# Substitutions in a minibinder against a FadR/GntR family regulator

Target, a FadR/GntR family transcriptional regulator from Alphaproteobacteria: MQASDDNVRSYILSAIEAGTYPAGGRLPTERAMSDMLAVGRGAVRSALARLEGEGRIVRIAGSGTYVADQKGSAIDLSEETSPLQVMEARLTLEPPLVRLVAANATGADFSQMEQCIRSGAAAGSIDQFEHWDAAFHEAIAFATHNPIIIATYKLVTHARNNGTWGALKRKTLTDAARAAYQQDHEEILEALRQRDIEAAEAALRDHLVAIRVALLGH

Starting minibinder, 70 residues: GPLTEQERKEVLEDFYILIFDAVQEHRQDPDYTPEELRAFIDAVLALAAPYFASEAEKEAFLARVRELLQ

Predicted complex (target, then binder):
Amino acid sequence: MQASDDNVRSYILSAIEAGTYPAGGRLPTERAMSDMLAVGRGAVRSALARLEGEGRIVRIAGSGTYVADQKGSAIDLSEETSPLQVMEARLTLEPPLVRLVAANATGADFSQMEQCIRSGAAAGSIDQFEHWDAAFHEAIAFATHNPIIIATYKLVTHARNNGTWGALKRKTLTDAARAAYQQDHEEILEALRQRDIEAAEAALRDHLVAIRVALLGH
Amino acid sequence: GPLTEQERKEVLEDFYILIFDAVQEHRQDPDYTPEELRAFIDAVLALAAPYFASEAEKEAFLARVRELLQ
């Protein structure tokens, strides 16, 4: 995914330089770029997220993606944050969400969390496992049904796209670690299904602490 | 060279990930219409078709997509 998103990013930058996509002009959709460049849509999304963080493009919800008129001043969270900062954000933001999940989640929300767990267990590569791990935690945020919380948590998901995070996960996601994390996910989901706020919060916090220790040594 | 069995299954999983991400985007973006989602899913399924090793594998993949759309 990283090499493919570098290729997508390079293509877009070259097309901007060549005038194919002029300042203020609309870029092709993520799907169209995926088809045109023969890359996964995840790679296109990653490249667009990086370019948006660099100020080279602007995403306008409901309208599309556009070439920025001026050099960006926005921080690219995927390039400007550390794994420590990602874990600080997760430990601060994720465990308290369980109260809102208990209040608002539907059966469809739990089914989606379960799908993420099953897909992670079946993942054929570390990068696919990492996708499903991130999707599981994002599904918890989605299950709050609070658009502010969802939008805020997407910043965390974006920050997990950095190269340092990916490299640490590849080093630390042994077979044993993946199995332990999937067991943790099952415990969290079961506690959420039972609407047992205290058990869910503790399980999620303990899970995140275990990840922090694995990645950072503390 | 030809894909190993593991590489083929990884390719199928990448196609499923594309569908999963599109469904999430559709749910979060009011301007991403059901018609656009259906067209995208159909296109991905057409691209995935040569990678199914059996009708059973294809049906398992489709069941997974249907479950996601519930």

The site was a largely helical surface of the target, where W132 and F142 lay among polar residues. Binder helix 1 supplied most contacts: E13, Y16, I17 and F20 gathered around target W132, while Q24 and Q28 rested against target F142. From binder helix 3, R64 hydrogen-bonded to target S119 and E67 formed a salt bridge with target R118.

All structures and binding effects described here were computed, and none was measured. Substitutions always refer to the binder, and the parent sequence means the best design at that point.

1. E10Y/Y32F scored below the starting sequence. Binder E10 had made a backbone hydrogen bond to target Q128, while loop residue Y32 had no stable partner on the target. The variant could not be placed reliably, so its contacts offered no explanation.

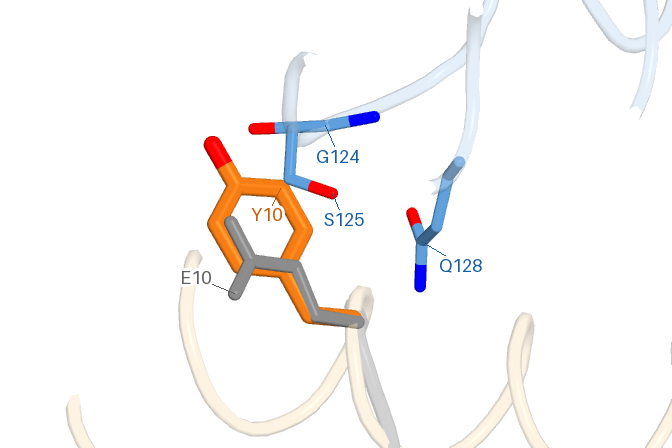
E10Y overlaid on the earlier pose, with the old side chain gray, the new one orange and target G124, S125 and Q128 blue. Each close-up shows one of several predicted models, with close polar atoms joined by dashes; a bond that most other predictions lack is treated as absent in the text.

2. E10L strengthened the modelled interaction and was carried forward. Leucine kept the backbone hydrogen bond to target Q128 and added packing against G124 in a target loop. The binder shifted, and its Q24 lost a hydrogen bond to target Q112. Glycine leaves the backbone accessible, and covering it with a nonpolar side chain plausibly outweighed that loss.

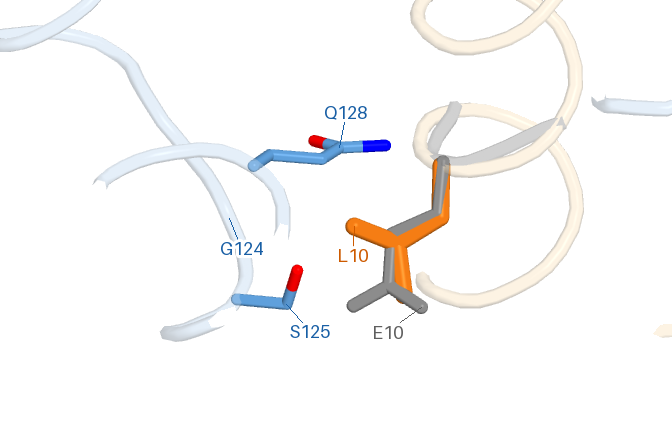
E10L near target G124, S125 and Q128, with the old binder overlaid on the new pose.

3. Q28Y scored above the parent sequence and was retained. At this position in helix 1, glutamine had contacted target F142, whereas tyrosine reached both F142 and I150. The ring probably suited this hydrophobic patch, although the pose also moved and gave binder R27 a salt bridge with target D109.

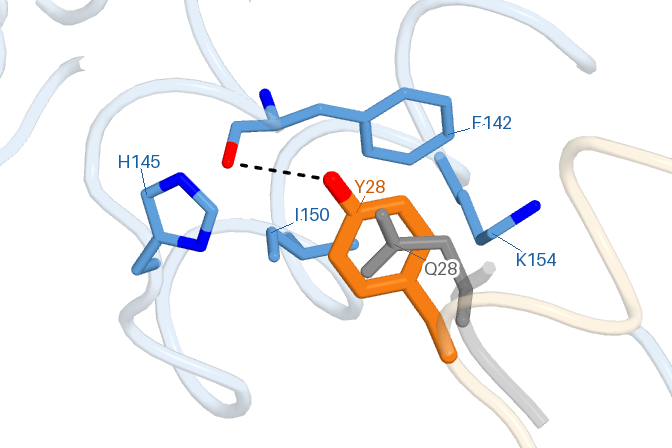
Q28Y beside target F142, H145, I150 and K154.

4. With D14M/I17V/F40Q, the modelled interaction became far weaker. Binder D14 had hydrogen-bonded to target Q128 and touched target I60, I17 had lain against target H131 and W132, and F40 in helix 2 had met target A23, G24 and D69. No reliable pose emerged. Removing the carboxylate or reducing hydrophobic packing could each have contributed.

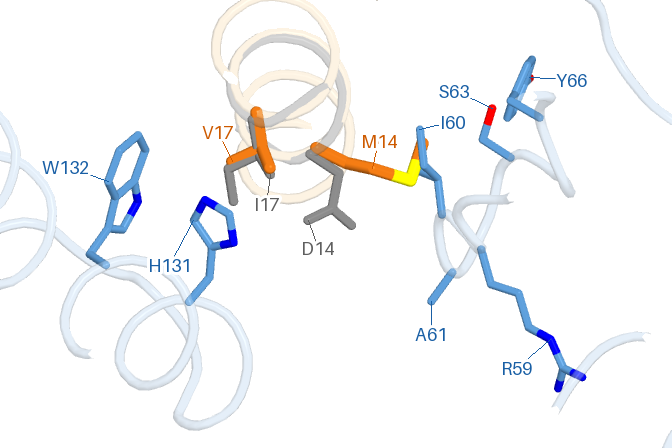
D14M/I17V overlaid on the earlier pose, near target I60, Y66, H131 and W132.

5. L10A scored far below the parent sequence. The backbone hydrogen bond to target Q128 survived, but the packing against target G124 disappeared. Together with variant 2, this suggested that position 10 benefited from an aliphatic side chain long enough to reach the loop.

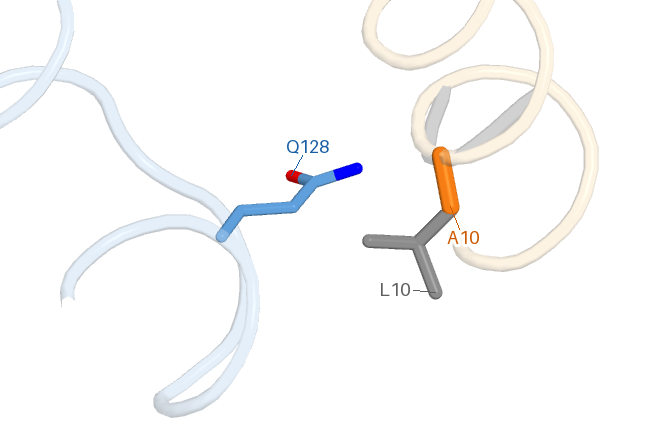
L10A beside target Q128, with the old binder overlaid on the new pose.

6. F15S/E25S/V44Q weakened the modelled interaction. In a shifted pose, the serines in helix 1 reproduced neither the packing of F15 against target I60 and Y66 nor the salt bridge from E25 to target K154. Binder position 44 had no lasting contact before or after. The individual effects could not be separated.

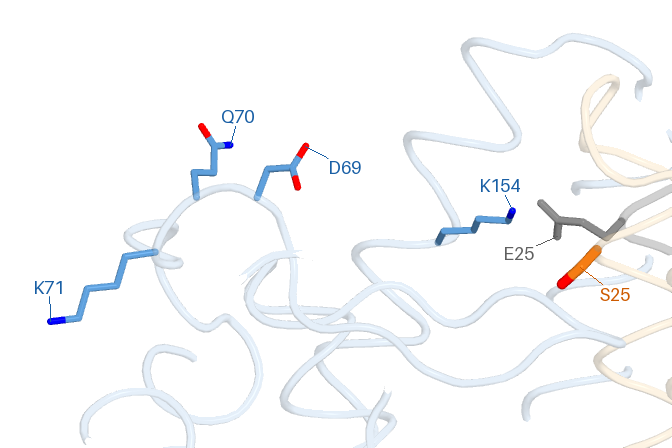
E25S near target D69, Q70, K71 and K154.

7. Q24S/Y32I/R38Q scored above the parent sequence and replaced it. Binder position 24 traded packing against target F142 for a hydrogen bond to target Q112, position 32 moved from target D69 to target A18, and position 38 remained unengaged. As the pose shifted, binder Y28 gained packing and a hydrogen bond with target D109 but left I150, and binder F20 exchanged target A135 for Q112. The R27 salt bridge was lost. The small serine may have let helix 1 settle more favorably, but it was not tested alone.

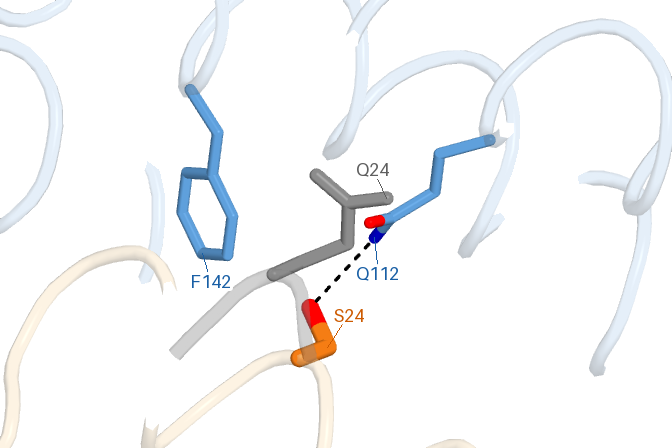
Q24S beside target Q112 and F142.

8. I17T/Y28R/E67M fell far below the parent sequence. Binder I17 had packed against target H131 and W132, Y28 against target D109, Q112, F142 and H145, and E67 had paired with target R118. The variant gave no dependable pose. It made two packing residues more polar and removed a complementary charge, any of which might have mattered.

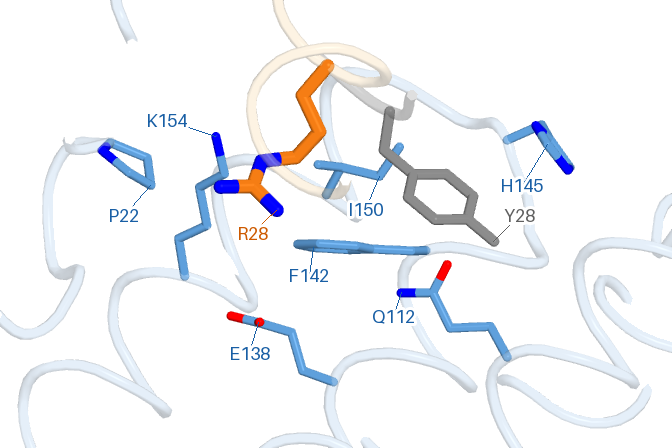
Y28R overlaid on the earlier pose, near target Q112, F142, H145 and I150.

9. S24Y made the modelled interaction much weaker. Tyrosine lay against target Q112 and F142 but gave up the serine's hydrogen bond to Q112. The binder moved, separating its F20 from target C116 and its Y28 from target D109. A position that had accommodated glutamine and serine apparently could not take a bulky ring without disturbing its neighbors.

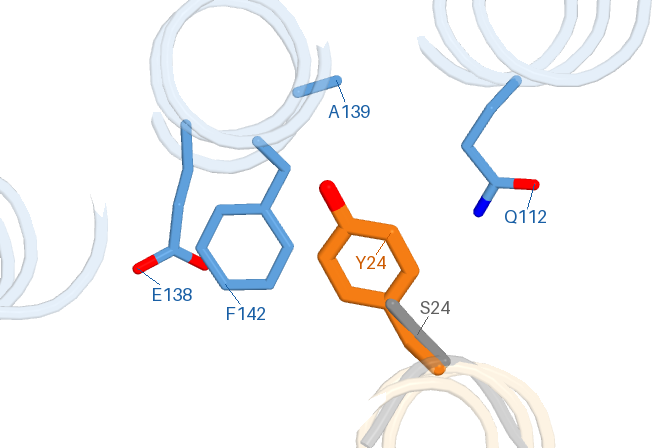
S24Y near target Q112, E138, A139 and F142, with the old binder overlaid on the new pose.

10. Y28N/E36K/L68Y scored far below the parent sequence. In the altered pose, binder N28 touched target F142 and I150 but lacked the tyrosine's contacts with D109, Q112 and H145, and binder D29 lost its salt bridge to target K154. Position 36 stayed unengaged. In helix 3, where leucine had only grazed target Q115, Y68 packed against Q112 and Q115 and hydrogen-bonded to Q112. Binder F20 also reached Q115, but these additions evidently did not compensate.

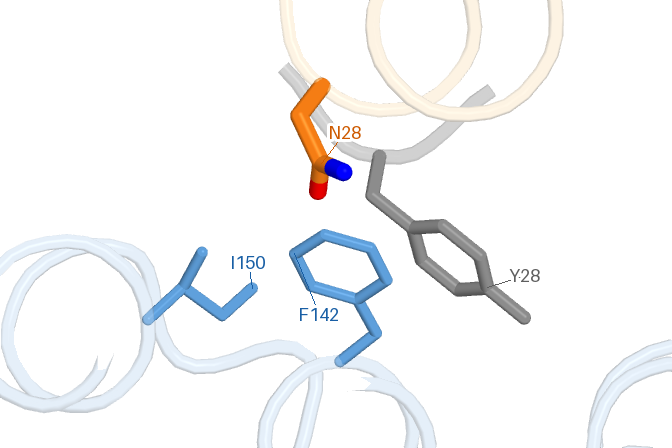
Y28N beside target F142 and I150, with the old binder overlaid on the new pose.

11. L3R/F40P gave a weaker modelled interaction. Binder loop position 3 lost contact with target R31, and position 40 with target T20. The pose changed, bringing binder F20 onto target A135 but parting Y28 from target D109 and D29 from target K154. Proline may have distorted helix 2, though its effect was not isolated.

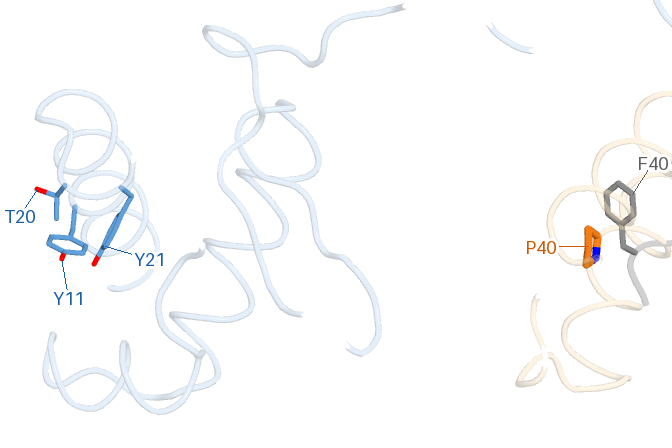
F40P near target Y11, T20 and Y21.

12. L18A scored about level with the parent sequence and was not adopted. Shortening this helix 1 side chain removed its contact with target P28 and shifted the pose, suggesting that the contact had contributed little.

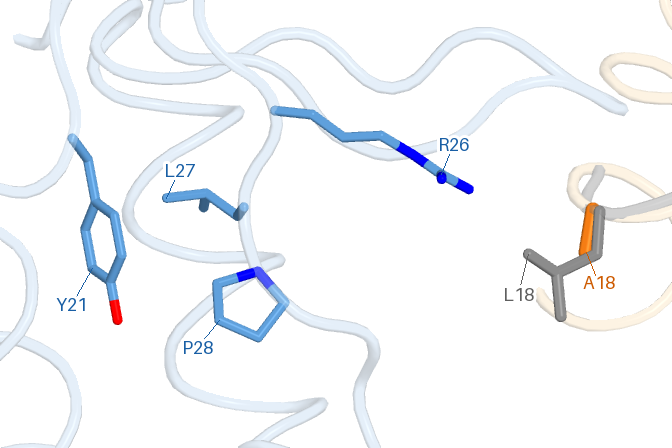
L18A near target Y21, R26, L27 and P28.

13. E25S left the modelled interaction essentially unchanged, and the parent sequence was kept. The salt bridge to target K154 dwindled to a marginal contact, while a shift brought binder D14 and F15 against target I60, and F15 against target Y66. Either the bridge was dispensable or the new packing offset it. This hinted that F15S or V44Q explained variant 6, although the parent sequences differed.

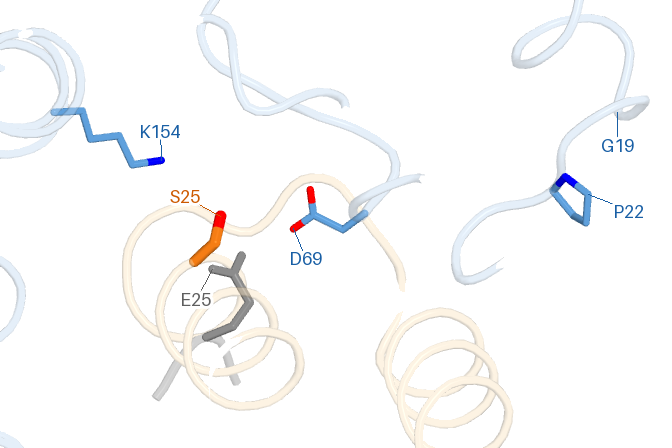
E25S near target G19, P22, D69 and K154.

14. F20H scored below the parent sequence. Phenylalanine in the middle of helix 1 had spanned target Q112, C116 and W132, whereas histidine retained only W132. The binder shifted, and its Y16 lost a hydrogen bond to target Q115. The smaller, more polar ring probably covered this surface less well.

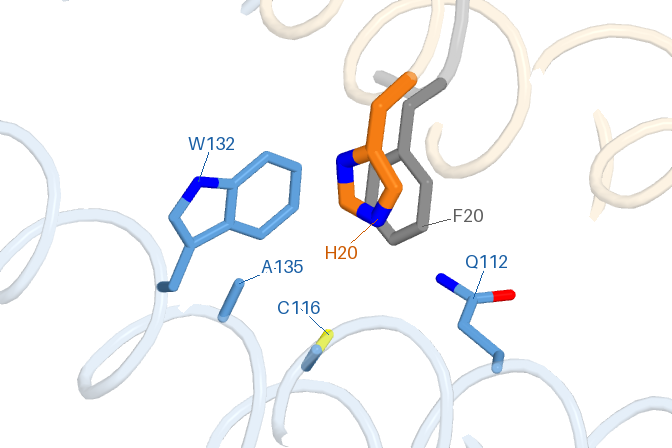
F20H beside target Q112, C116, W132 and A135.

15. V44T/L47Q made the modelled interaction stronger and became the parent sequence. Both substitutions increased the polarity of helix 2. Binder L47 had touched target M36, but neither new residue made a persistent contact in the shifted pose. The contacts did not explain the gain.

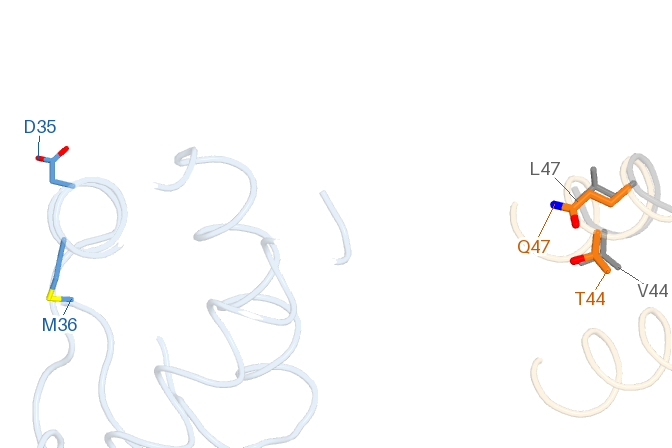
V44T/L47Q near target D35 and M36.

16. E13H/I17H scored far below the parent sequence. Binder E13 had packed against target Q128 and hydrogen-bonded to W132, while I17 had covered target H131 and W132. The variant's placement was uncertain. Histidines may have been poor replacements for the carboxylate, the aliphatic chain or both.

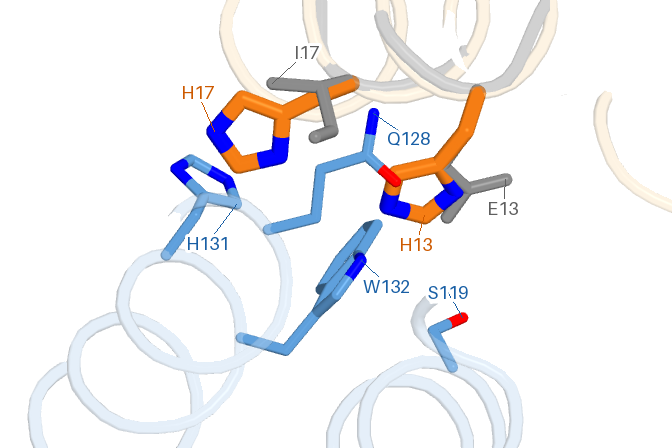
E13H/I17H overlaid on the earlier pose, near target S119, Q128, H131 and W132.

17. E25D/Y28H/I32Y greatly weakened the modelled interaction. Binder H28 kept only the contact with target F142, and both the shorter D25 and the unchanged D29 lacked salt bridges to target K154. Binder Y32 brushed target R45, and E36 gained packing and a salt bridge with target R41. Losing Y28 was a plausible cause, as in variants 8 and 10, but it was never replaced alone.

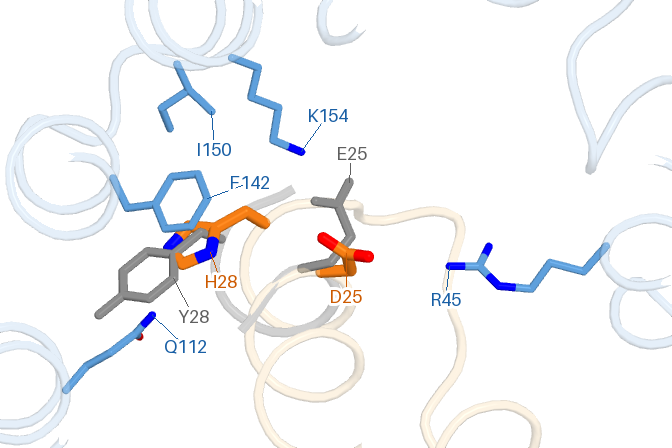
E25D/Y28H near target R45, Q112, F142, I150 and K154, with the old binder overlaid on the new pose.

Variant 15 was the best design overall, carrying E10L/Q24S/Q28Y/Y32I/R38Q/V44T/L47Q. It scored far above the starting sequence, and its interface was predicted with confidence.

Final sequence: GPLTEQERKLVLEDFYILIFDAVSEHRYDPDITPEELQAFIDATLAQAAPYFASEAEKEAFLARVRELLQ

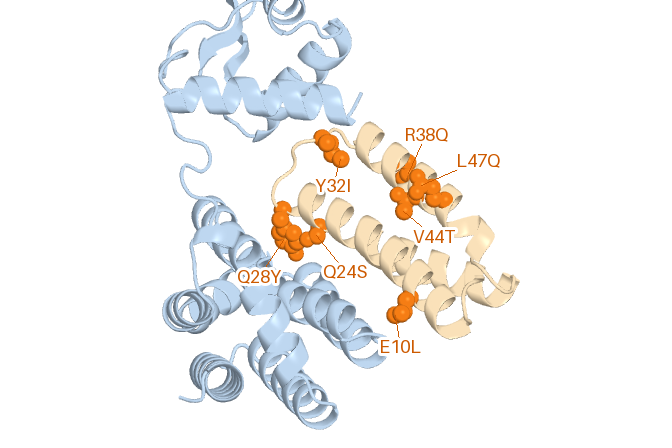
The final complex, with the target pale blue, the binder pale orange and side chains that differ from the start as orange spheres.

The predictions favored an interface carried by binder helix 1. Single substitutions supported leucine at position 10 against target G124, phenylalanine at 20 across target Q112, C116 and W132, and tyrosine at 28 against target F142, where it eventually also hydrogen-bonded to D109. At position 24, a small polar residue bonding to target Q112 was strongly preferred to tyrosine. Binder E13, D14 and I17, facing target Q128, H131 and W132, also appeared worth keeping, as did the acidic E67 opposite target R118, although that evidence came only from combined substitutions.

Binder positions 18 and 25 tolerated smaller side chains, and the polar pair T44 and Q47 was favored in helix 2. The predictions argued against trimming position 10 to alanine, crowding position 24, or replacing the packing residues at 17, 20 and 28 with more polar ones.